The target is a TrkA C-terminal domain-containing protein from Cyanobacteriota, and the sequence used here may be a single domain of it.

Target sequence: MLENHKLVDPSLVSVLILPNSSYCGISLNDIKIPEKCTLMGLLREGQIIPVKDNPTIYPEDYILAIAIHPMMVPALKVTLKKTRPCYYSLNDCLLEA

The binder is a nanobody (VHH) that starts as: QVQLQESGGGLVQAGDSLRLSCAASGRTSSIKFMGWFRQAPGKEREFVAASYQQESYFDSVKGRFTISRNNAKNTVYLQMNSLKPEDTAVYYCVALVPDDDDDDDDDDDTSYWGQGTQVTVSS

Folding the sequences together gives this model.
Amino acid sequence: MLENHKLVDPSLVSVLILPNSSYCGISLNDIKIPEKCTLMGLLREGQIIPVKDNPTIYPEDYILAIAIHPMMVPALKVTLKKTRPCYYSLNDCLLEA
Amino acid sequence: QVQLQESGGGLVQAGDSLRLSCAASGRTSSIKFMGWFRQAPGKEREFVAASYQQESYFDSVKGRFTISRNNAKNTVYLQMNSLKPEDTAVYYCVALVPDDDDDDDDDDDTSYWGQGTQVTVSS
């Protein structure tokens, strides 16, 4: 195995947000992800909304993130796919404006 | 499998323009997303512009950079105007491709990156 000589390309990950996601109704910048991963934004209705706009996450969004090392991809996906049991939820993600 | 090749980088003065190109080859009909990222020394790779159903730009470059596409050549372009020293970075092209053998579209996306092209803007 070669040591320390070549950087590995990062992995771009997109994760669909379902209505039972732990992240529904939460601002994108408030979610916590593993070390060496970075949030990039949301895919919504044909557009990318950047992290700096701090959008609220809704169902049918895709969260875009980067894992700096491919070995972090499984942990990143598990984290972003966390769900809430409905009978323990105190947050109504599907509230209409 | 998709291969990406960037070109068009270089050394320019503040206020100049550059046009980057990224040519995709291989299984290009499966590409969900193509875009540009950049990485400055000592910083994380950051999003610049993308083509995803519609063209999208982020605020730091909005109004100065334009993404465009030639579908016949499977090529995206980044026209960079009014360049500033803070735009100095390696610019990477990326393509996001779903796994074409699997109906689970969010677990099996694969990213392909170019090798990057250096843009240096001197004051």

Numbering runs sequentially along each chain, without an antibody scheme. The target's site lies mostly on strands, which present hydrophobic L12, M40, L43 and I48 alongside S14 and Y62. Its loops contribute D9, P10 and G46, and its helices add K52, K77 and K81. The nanobody meets this surface with framework residues and all three CDRs, including an aspartate-rich CDR3.

Each mutant is compared with its parent, the best design up to that point. All structures and effects are computed predictions, and none has been confirmed by experiment.

## Mutant 1: D106P

D106P in CDR3 is expected to leave affinity about the same. The aspartate's salt bridge with target K81 disappears, and proline makes no lasting contact. Binder D107, however, comes to rest against target V15 and K81, so a neighbour may be compensating. The mutation is not kept.

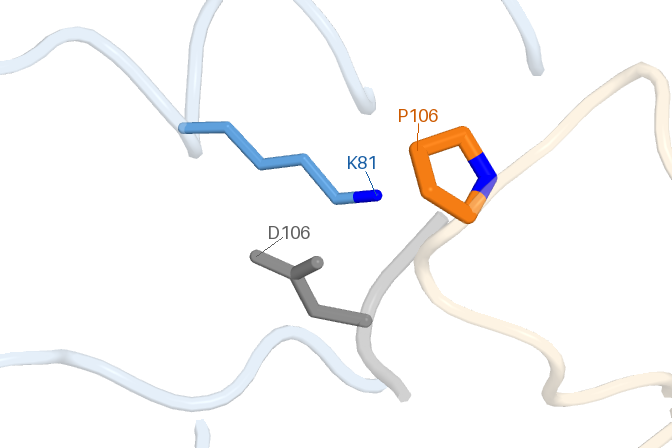
D106P near target K81, with the old binder laid onto the new pose, the old side chain in gray, the new one in orange and the target residue in blue. These views use one predicted model apiece and draw its polar contacts as dashes; the text counts only contacts that most of the models share.

## Mutant 2: F33P

F33P in CDR1 is expected to reduce affinity sharply and is dropped. The parent's phenylalanine lies against target L12 and I48, whereas the mutant has no reliably predicted binding arrangement. Proline removes both the ring and a backbone NH, so it may disturb the local fold as well as the hydrophobic contact.

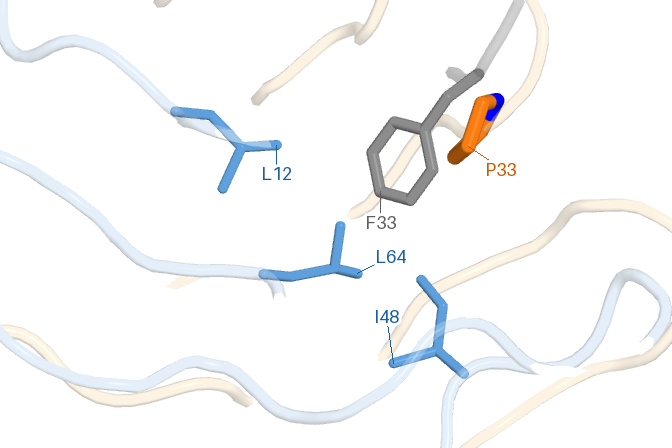
F33P with target L12, I48 and L64.

## Mutant 3: D107Y

With D107Y in CDR3, predicted affinity is essentially unchanged. The aspartate has no persistent partner in the parent, and the tyrosine reaches target Y62. Pairing aromatic rings can be favorable, but this contact brings no evident gain, and the parent stays.

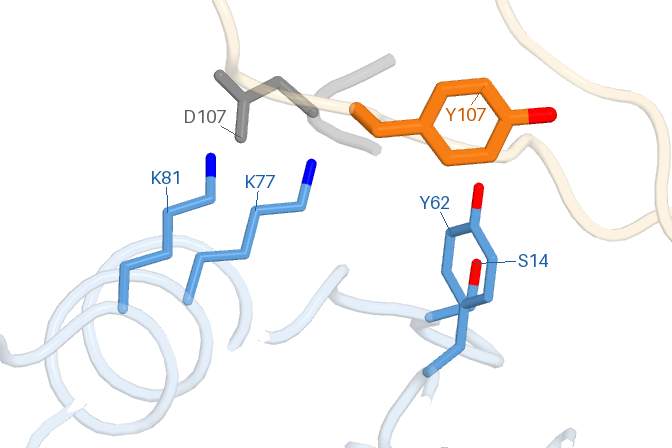
D107Y with target S14, Y62, K77 and K81.

## Mutant 4: Y52V/L96I/D106W/D109W

Y52V/L96I/D106W/D109W, spanning CDR2 and CDR3, is expected to reduce affinity greatly. In the parent, Y52 covers target L43 and G46, L96 meets target L12, D106 pairs with target K81, and D109 hydrogen-bonds to target S14. The mutant cannot be placed with confidence and is discarded. Lost CDR2 packing or crowding by the tryptophans could be responsible, but the effects cannot be separated.

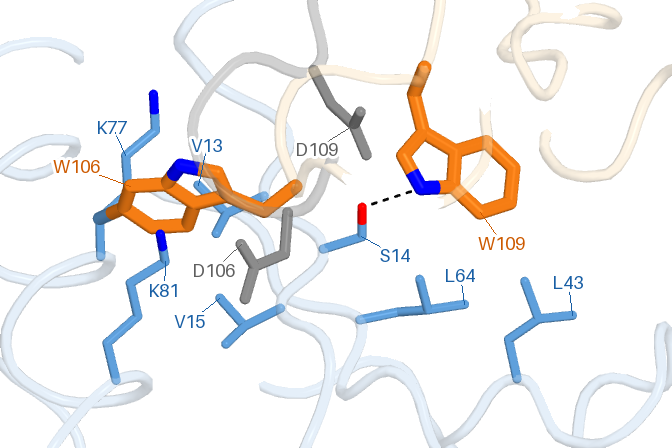
D106W and D109W with target V13, S14, V15, L43, L64, K77 and K81.

## Mutant 5: Q54N

Q54N in CDR2 is expected to reduce affinity severely and is not retained. The glutamine lies along target Q47 and hydrogen-bonds to it, while its backbone bonds to that of target G46. No dependable pose emerges with asparagine. Being one methylene shorter, it may fail to reach Q47, or it may favor a different backbone shape.

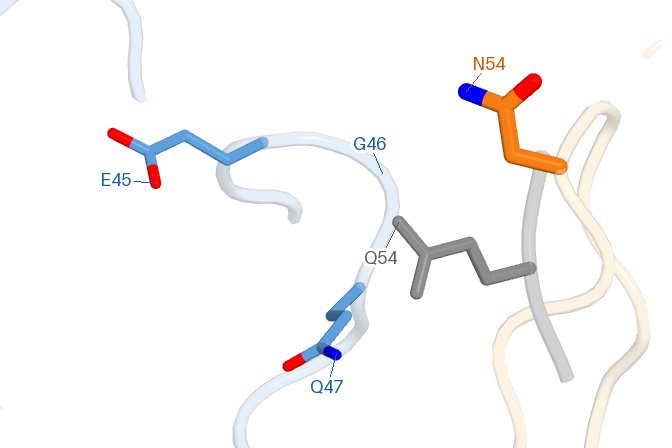
Q54N laid onto the earlier design's pose, with target E45, G46 and Q47.

## Mutant 6: L96R

The CDR3 mutation L96R is expected to reduce affinity, so leucine stays. It contacts target L12 in the parent, and the mutant's placement is uncertain. A long, charged side chain is probably a poor match for this hydrophobic spot, where it would have to shed water.

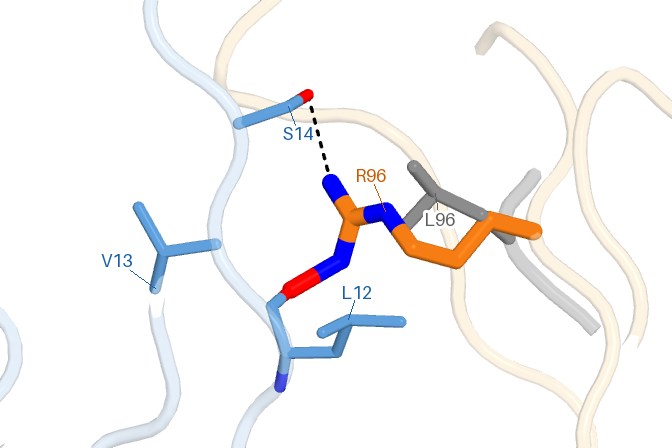
L96R with target L12, V13 and S14.

## Mutant 7: F33L/Q54K/P98K

F33L/Q54K/P98K, one mutation in each CDR, is expected to enhance affinity and becomes the parent. Binder L33 only grazes target L12, L43 and I48. Binder K54 gives up glutamine's hydrogen bond to target Q47, but keeps the backbone bond to G46 and lies against both residues. Position 98 makes no lasting contact before or after, while framework F47 gains a contact with target M40.

No single mutation can take the credit. Still, lysine is accommodated where asparagine was not, which suggests that length matters more than an amide at position 54.

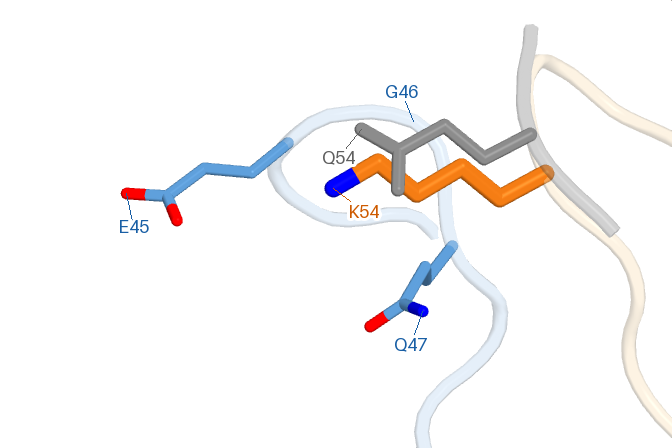
Q54K with target E45, G46 and Q47.

## Mutant 8: Y52R

Y52R in CDR2 is expected to reduce affinity and is set aside. Arginine preserves the tyrosine's contact with target L43 but loses G46, and binder Q53 and K54 both lose their backbone hydrogen bonds to that glycine. The ring may therefore help hold CDR2 against the target loop.

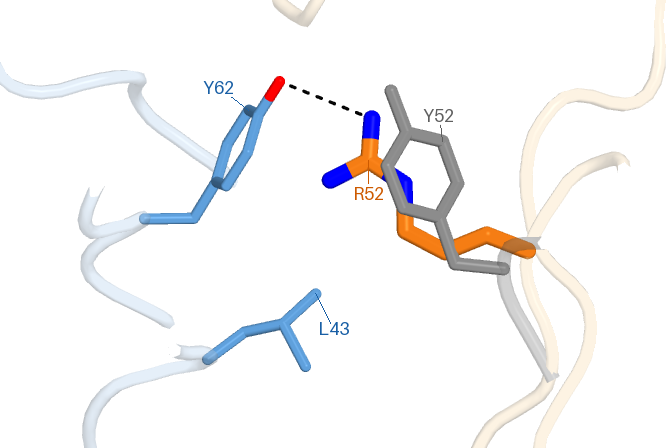
Y52R with target L43 and Y62, the old binder laid onto the new pose.

## Mutant 9: K32N/Q53R/D105S

Together, K32N/Q53R/D105S are expected to reduce affinity, and none is kept. In CDR1, asparagine loses the lysine's hydrogen bond to target S14. In CDR2, arginine merely brushes target G46, where glutamine had close contact and a backbone hydrogen bond. CDR3 position 105 has no stable partner in either design. Either of the losses could account for the decline.

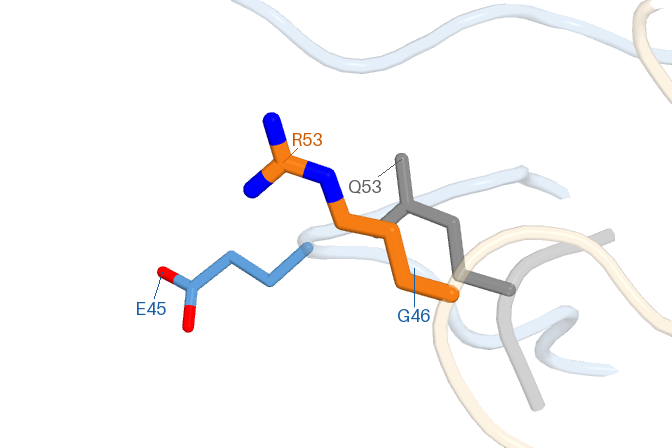
Q53R with target E45 and G46.

## Mutant 10: Y52I

Y52I is expected to reduce affinity, leaving tyrosine in place. Isoleucine still contacts target L43 and G46, yet the backbone bonds from binder Q53 and K54 to G46 vanish, as they did with arginine. Hydrophobicity alone seems insufficient here, and the tyrosine's shape may be what positions its neighbours.

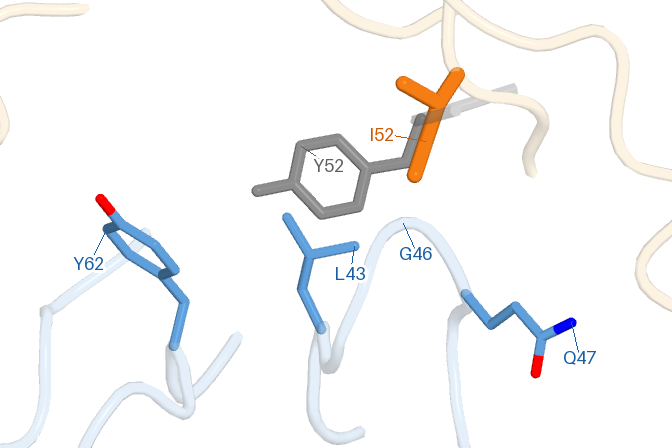
Y52I with target L43, G46, Q47 and Y62.

## Mutant 11: D109T

In CDR3, D109T is expected to enhance affinity, and it is carried forward. The aspartate's hydrogen bond to target S14 gives way to glancing contacts with S14 and K77, and binder D107 loses a backbone hydrogen bond to target K77. These contacts do not explain the gain. One possibility is that a neutral side chain costs less to desolvate beside the target strand.

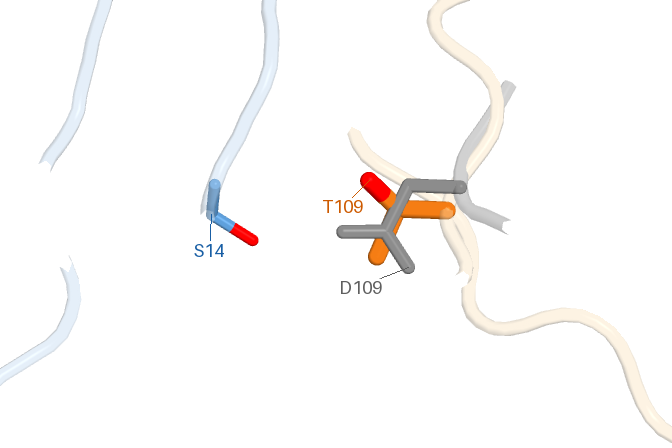
D109T with target S14.

## Mutant 12: S56W

No appreciable change in affinity is expected from S56W in CDR2, and it is not adopted. Serine touches target I48 and hydrogen-bonds to its backbone. Tryptophan finds no steady partner, and binder F47 also loses I48. The contacts leave it unclear why these losses are tolerated.

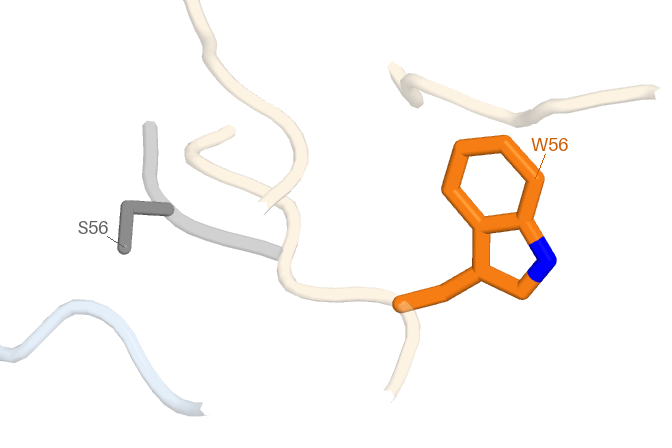
S56W, the old binder laid onto the new pose, with no target residue close enough to draw.

## Mutant 13: K32N/Y52L/L96W/D106I

K32N/Y52L/L96W/D106I is expected to reduce affinity markedly and is rejected. In the parent, K32 engages target S14 and Y62, Y52 rests on target L43, G46 and Q47, and L96 meets target L12, while D106 now has no regular partner. The mutant's pose is too uncertain to interpret. Contact residues change in every CDR at once, though the earlier mutations at position 52 make the missing tyrosine a likely contributor.

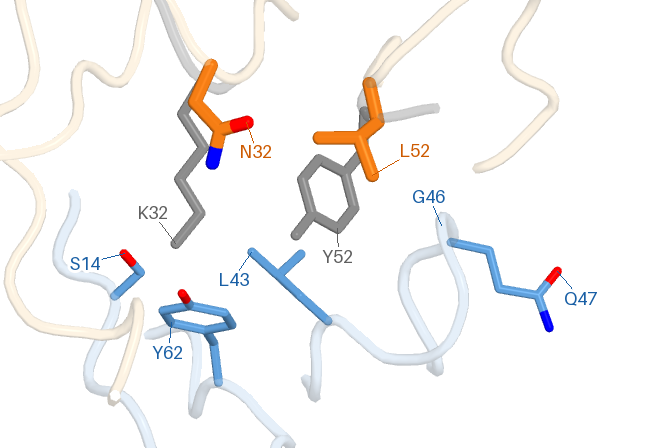
Y52L and K32N laid onto the earlier design's pose, with target S14, L43, G46, Q47 and Y62.

## Mutant 14: S111V

S111V, late in CDR3, is expected to reduce affinity steeply, so serine remains. It sits against target L12 and hydrogen-bonds to that residue's backbone, whereas valine yields no trustworthy pose. Valine has no hydroxyl and adds a branch, so it may both forfeit the bond and crowd the strand.

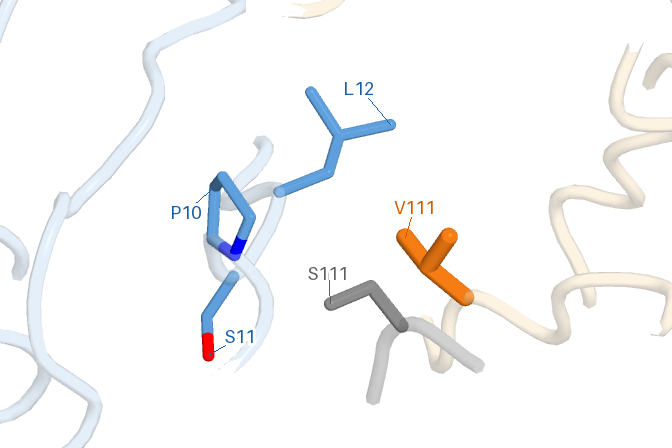
S111V with target P10, S11 and L12.

## Mutant 15: K32I/Y52I/D105H/T109E

The combination K32I/Y52I/D105H/T109E is expected to reduce affinity greatly and is not kept. Binder I32 loses target S14 and Y62, and H105 loses the salt bridge that D105 makes with target K81 in this parent. Binder I52 holds target L43 and G46 but not Q47, while E109 gains a hydrogen bond to target S14.

Elsewhere, binder K54 and S56 lose their bonds to the target backbone, and D107 leaves target V15. The loosening of CDR2 echoes Y52I alone, although the other mutations may add to the cost.

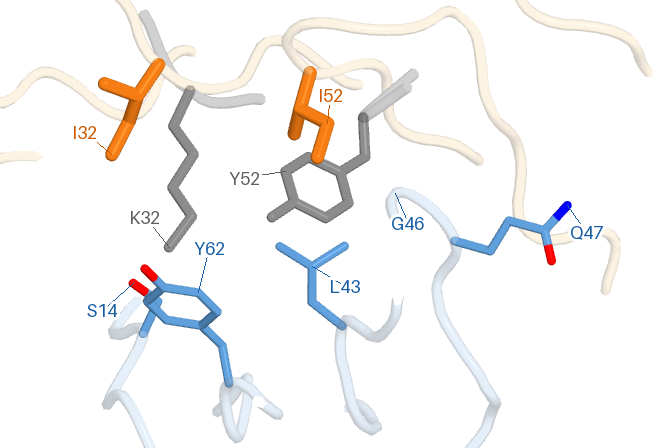
Y52I and K32I with target S14, L43, G46, Q47 and Y62.

## Mutant 16: M34L/E55P/S56Y/F58A

M34L/E55P/S56Y/F58A, in CDR1 and CDR2, is expected to enhance affinity and becomes the parent. Only position 56 contacts the target consistently: tyrosine gives up serine's hydrogen bond and lies across target I48 and P50, a nonpolar surface that suits a ring. Binder T109 gains a hydrogen bond to the backbone of target S14, while binder F47 loses target I48.

The new packing may help, but so might a stiffer CDR2 from proline or indirect effects of positions 34 and 58. Since tryptophan at 56 brought no gain, bulk alone is an unlikely explanation.

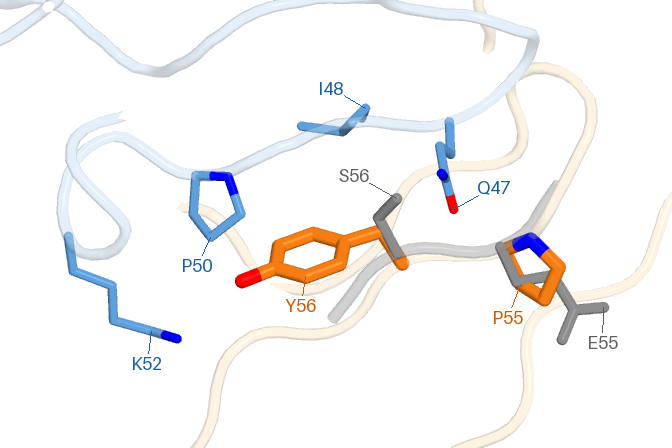
S56Y and E55P with target Q47, I48, P50 and K52.

## Mutant 17: D108R

D108R in CDR3 is expected to reduce affinity, and the parent stands. The aspartate forms salt bridges with target K77 and K81, whereas arginine only skims K77. Binder D107 gains a hydrogen bond to the backbone of target L16, but binder T109 loses its bond to target S14. Reversing the charge beside the lysines is the likely cause of the decline.

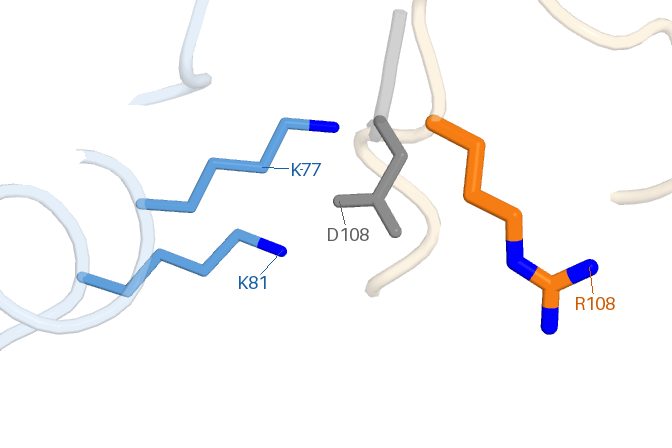
D108R with target K77 and K81.

## Mutant 18: A50P/V94E/D108F/T109E

A50P/V94E/D108F/T109E, in CDR2 and CDR3, is expected to reduce affinity sharply and is discarded. The parent's A50 and V94 lightly touch target I48 and L12, respectively. Its D108 pairs with target K77 and K81, and its T109 hydrogen-bonds with target S14 and K77. The mutant has no convincing pose. Backbone strain, a charge near L12 and lost salt bridges are all plausible causes, and none is isolated.

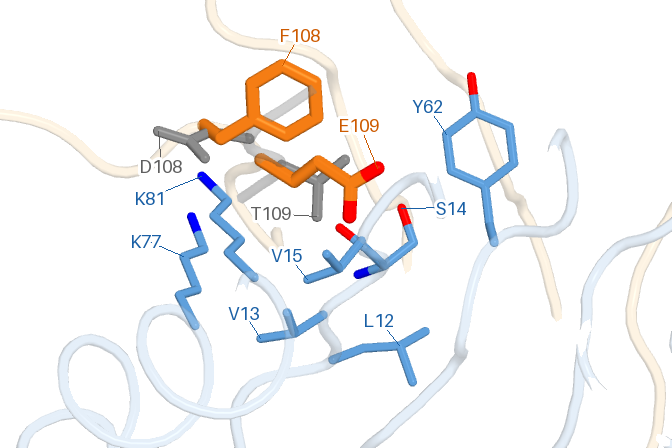
T109E and D108F laid onto the earlier design's pose, with target L12, V13, S14, V15, Y62, K77 and K81.

## The resulting design and what the target favors

The best design overall is mutant 16: QVQLQESGGGLVQAGDSLRLSCAASGRTSSIKLLGWFRQAPGKEREFVAASYQKPYYADSVKGRFTISRNNAKNTVYLQMNSLKPEDTAVYYCVALVKDDDDDDDDDDTTSYWGQGTQVTVSS

It carries F33L/M34L/Q54K/E55P/S56Y/F58A/P98K/D109T. Together these mutations are expected to enhance affinity greatly over the starting design, although the modelled interface is only moderately confident.

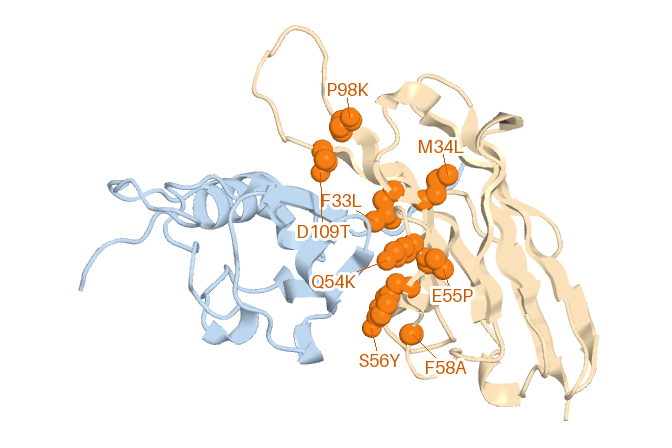
The whole final complex, with the target in pale blue, the binder in pale orange and side chains that differ from the start as orange spheres.

The predictions favor a CDR2 that pairs its backbone with target G46 through positions 53 and 54. Tyrosine at 52 appears to support this pairing, with glutamine at 53 and a long side chain, glutamine or lysine, at 54. Binder Y56 extends the contact to target I48 and P50, though its benefit is seen only in combination.

Along the target's L12 and S14 strand, the predictions favor binder leucine at 96, serine at 111 and threonine over aspartate at 109. Binder K32 also reaches S14, but is never varied alone. Acidic residues fit where they meet lysines, with binder D108 facing target K77 and K81 and binder D59 facing target K52. Framework F37 and F47 cover target M40, while R45 and W113 meet target D9 and P10. These framework positions and D59 remain untested.

The changes to avoid are proline at 33, arginine or isoleucine at 52, asparagine at 54, arginine at 96 or 108, and valine at 111. Simply adding an aromatic ring, as in D107Y or S56W, brings no predicted gain. The modelled site favors a binder that preserves hydrogen bonds to the target backbone at G46 and L12, covers the hydrophobic strand residues and presents negative charge to the helical lysines.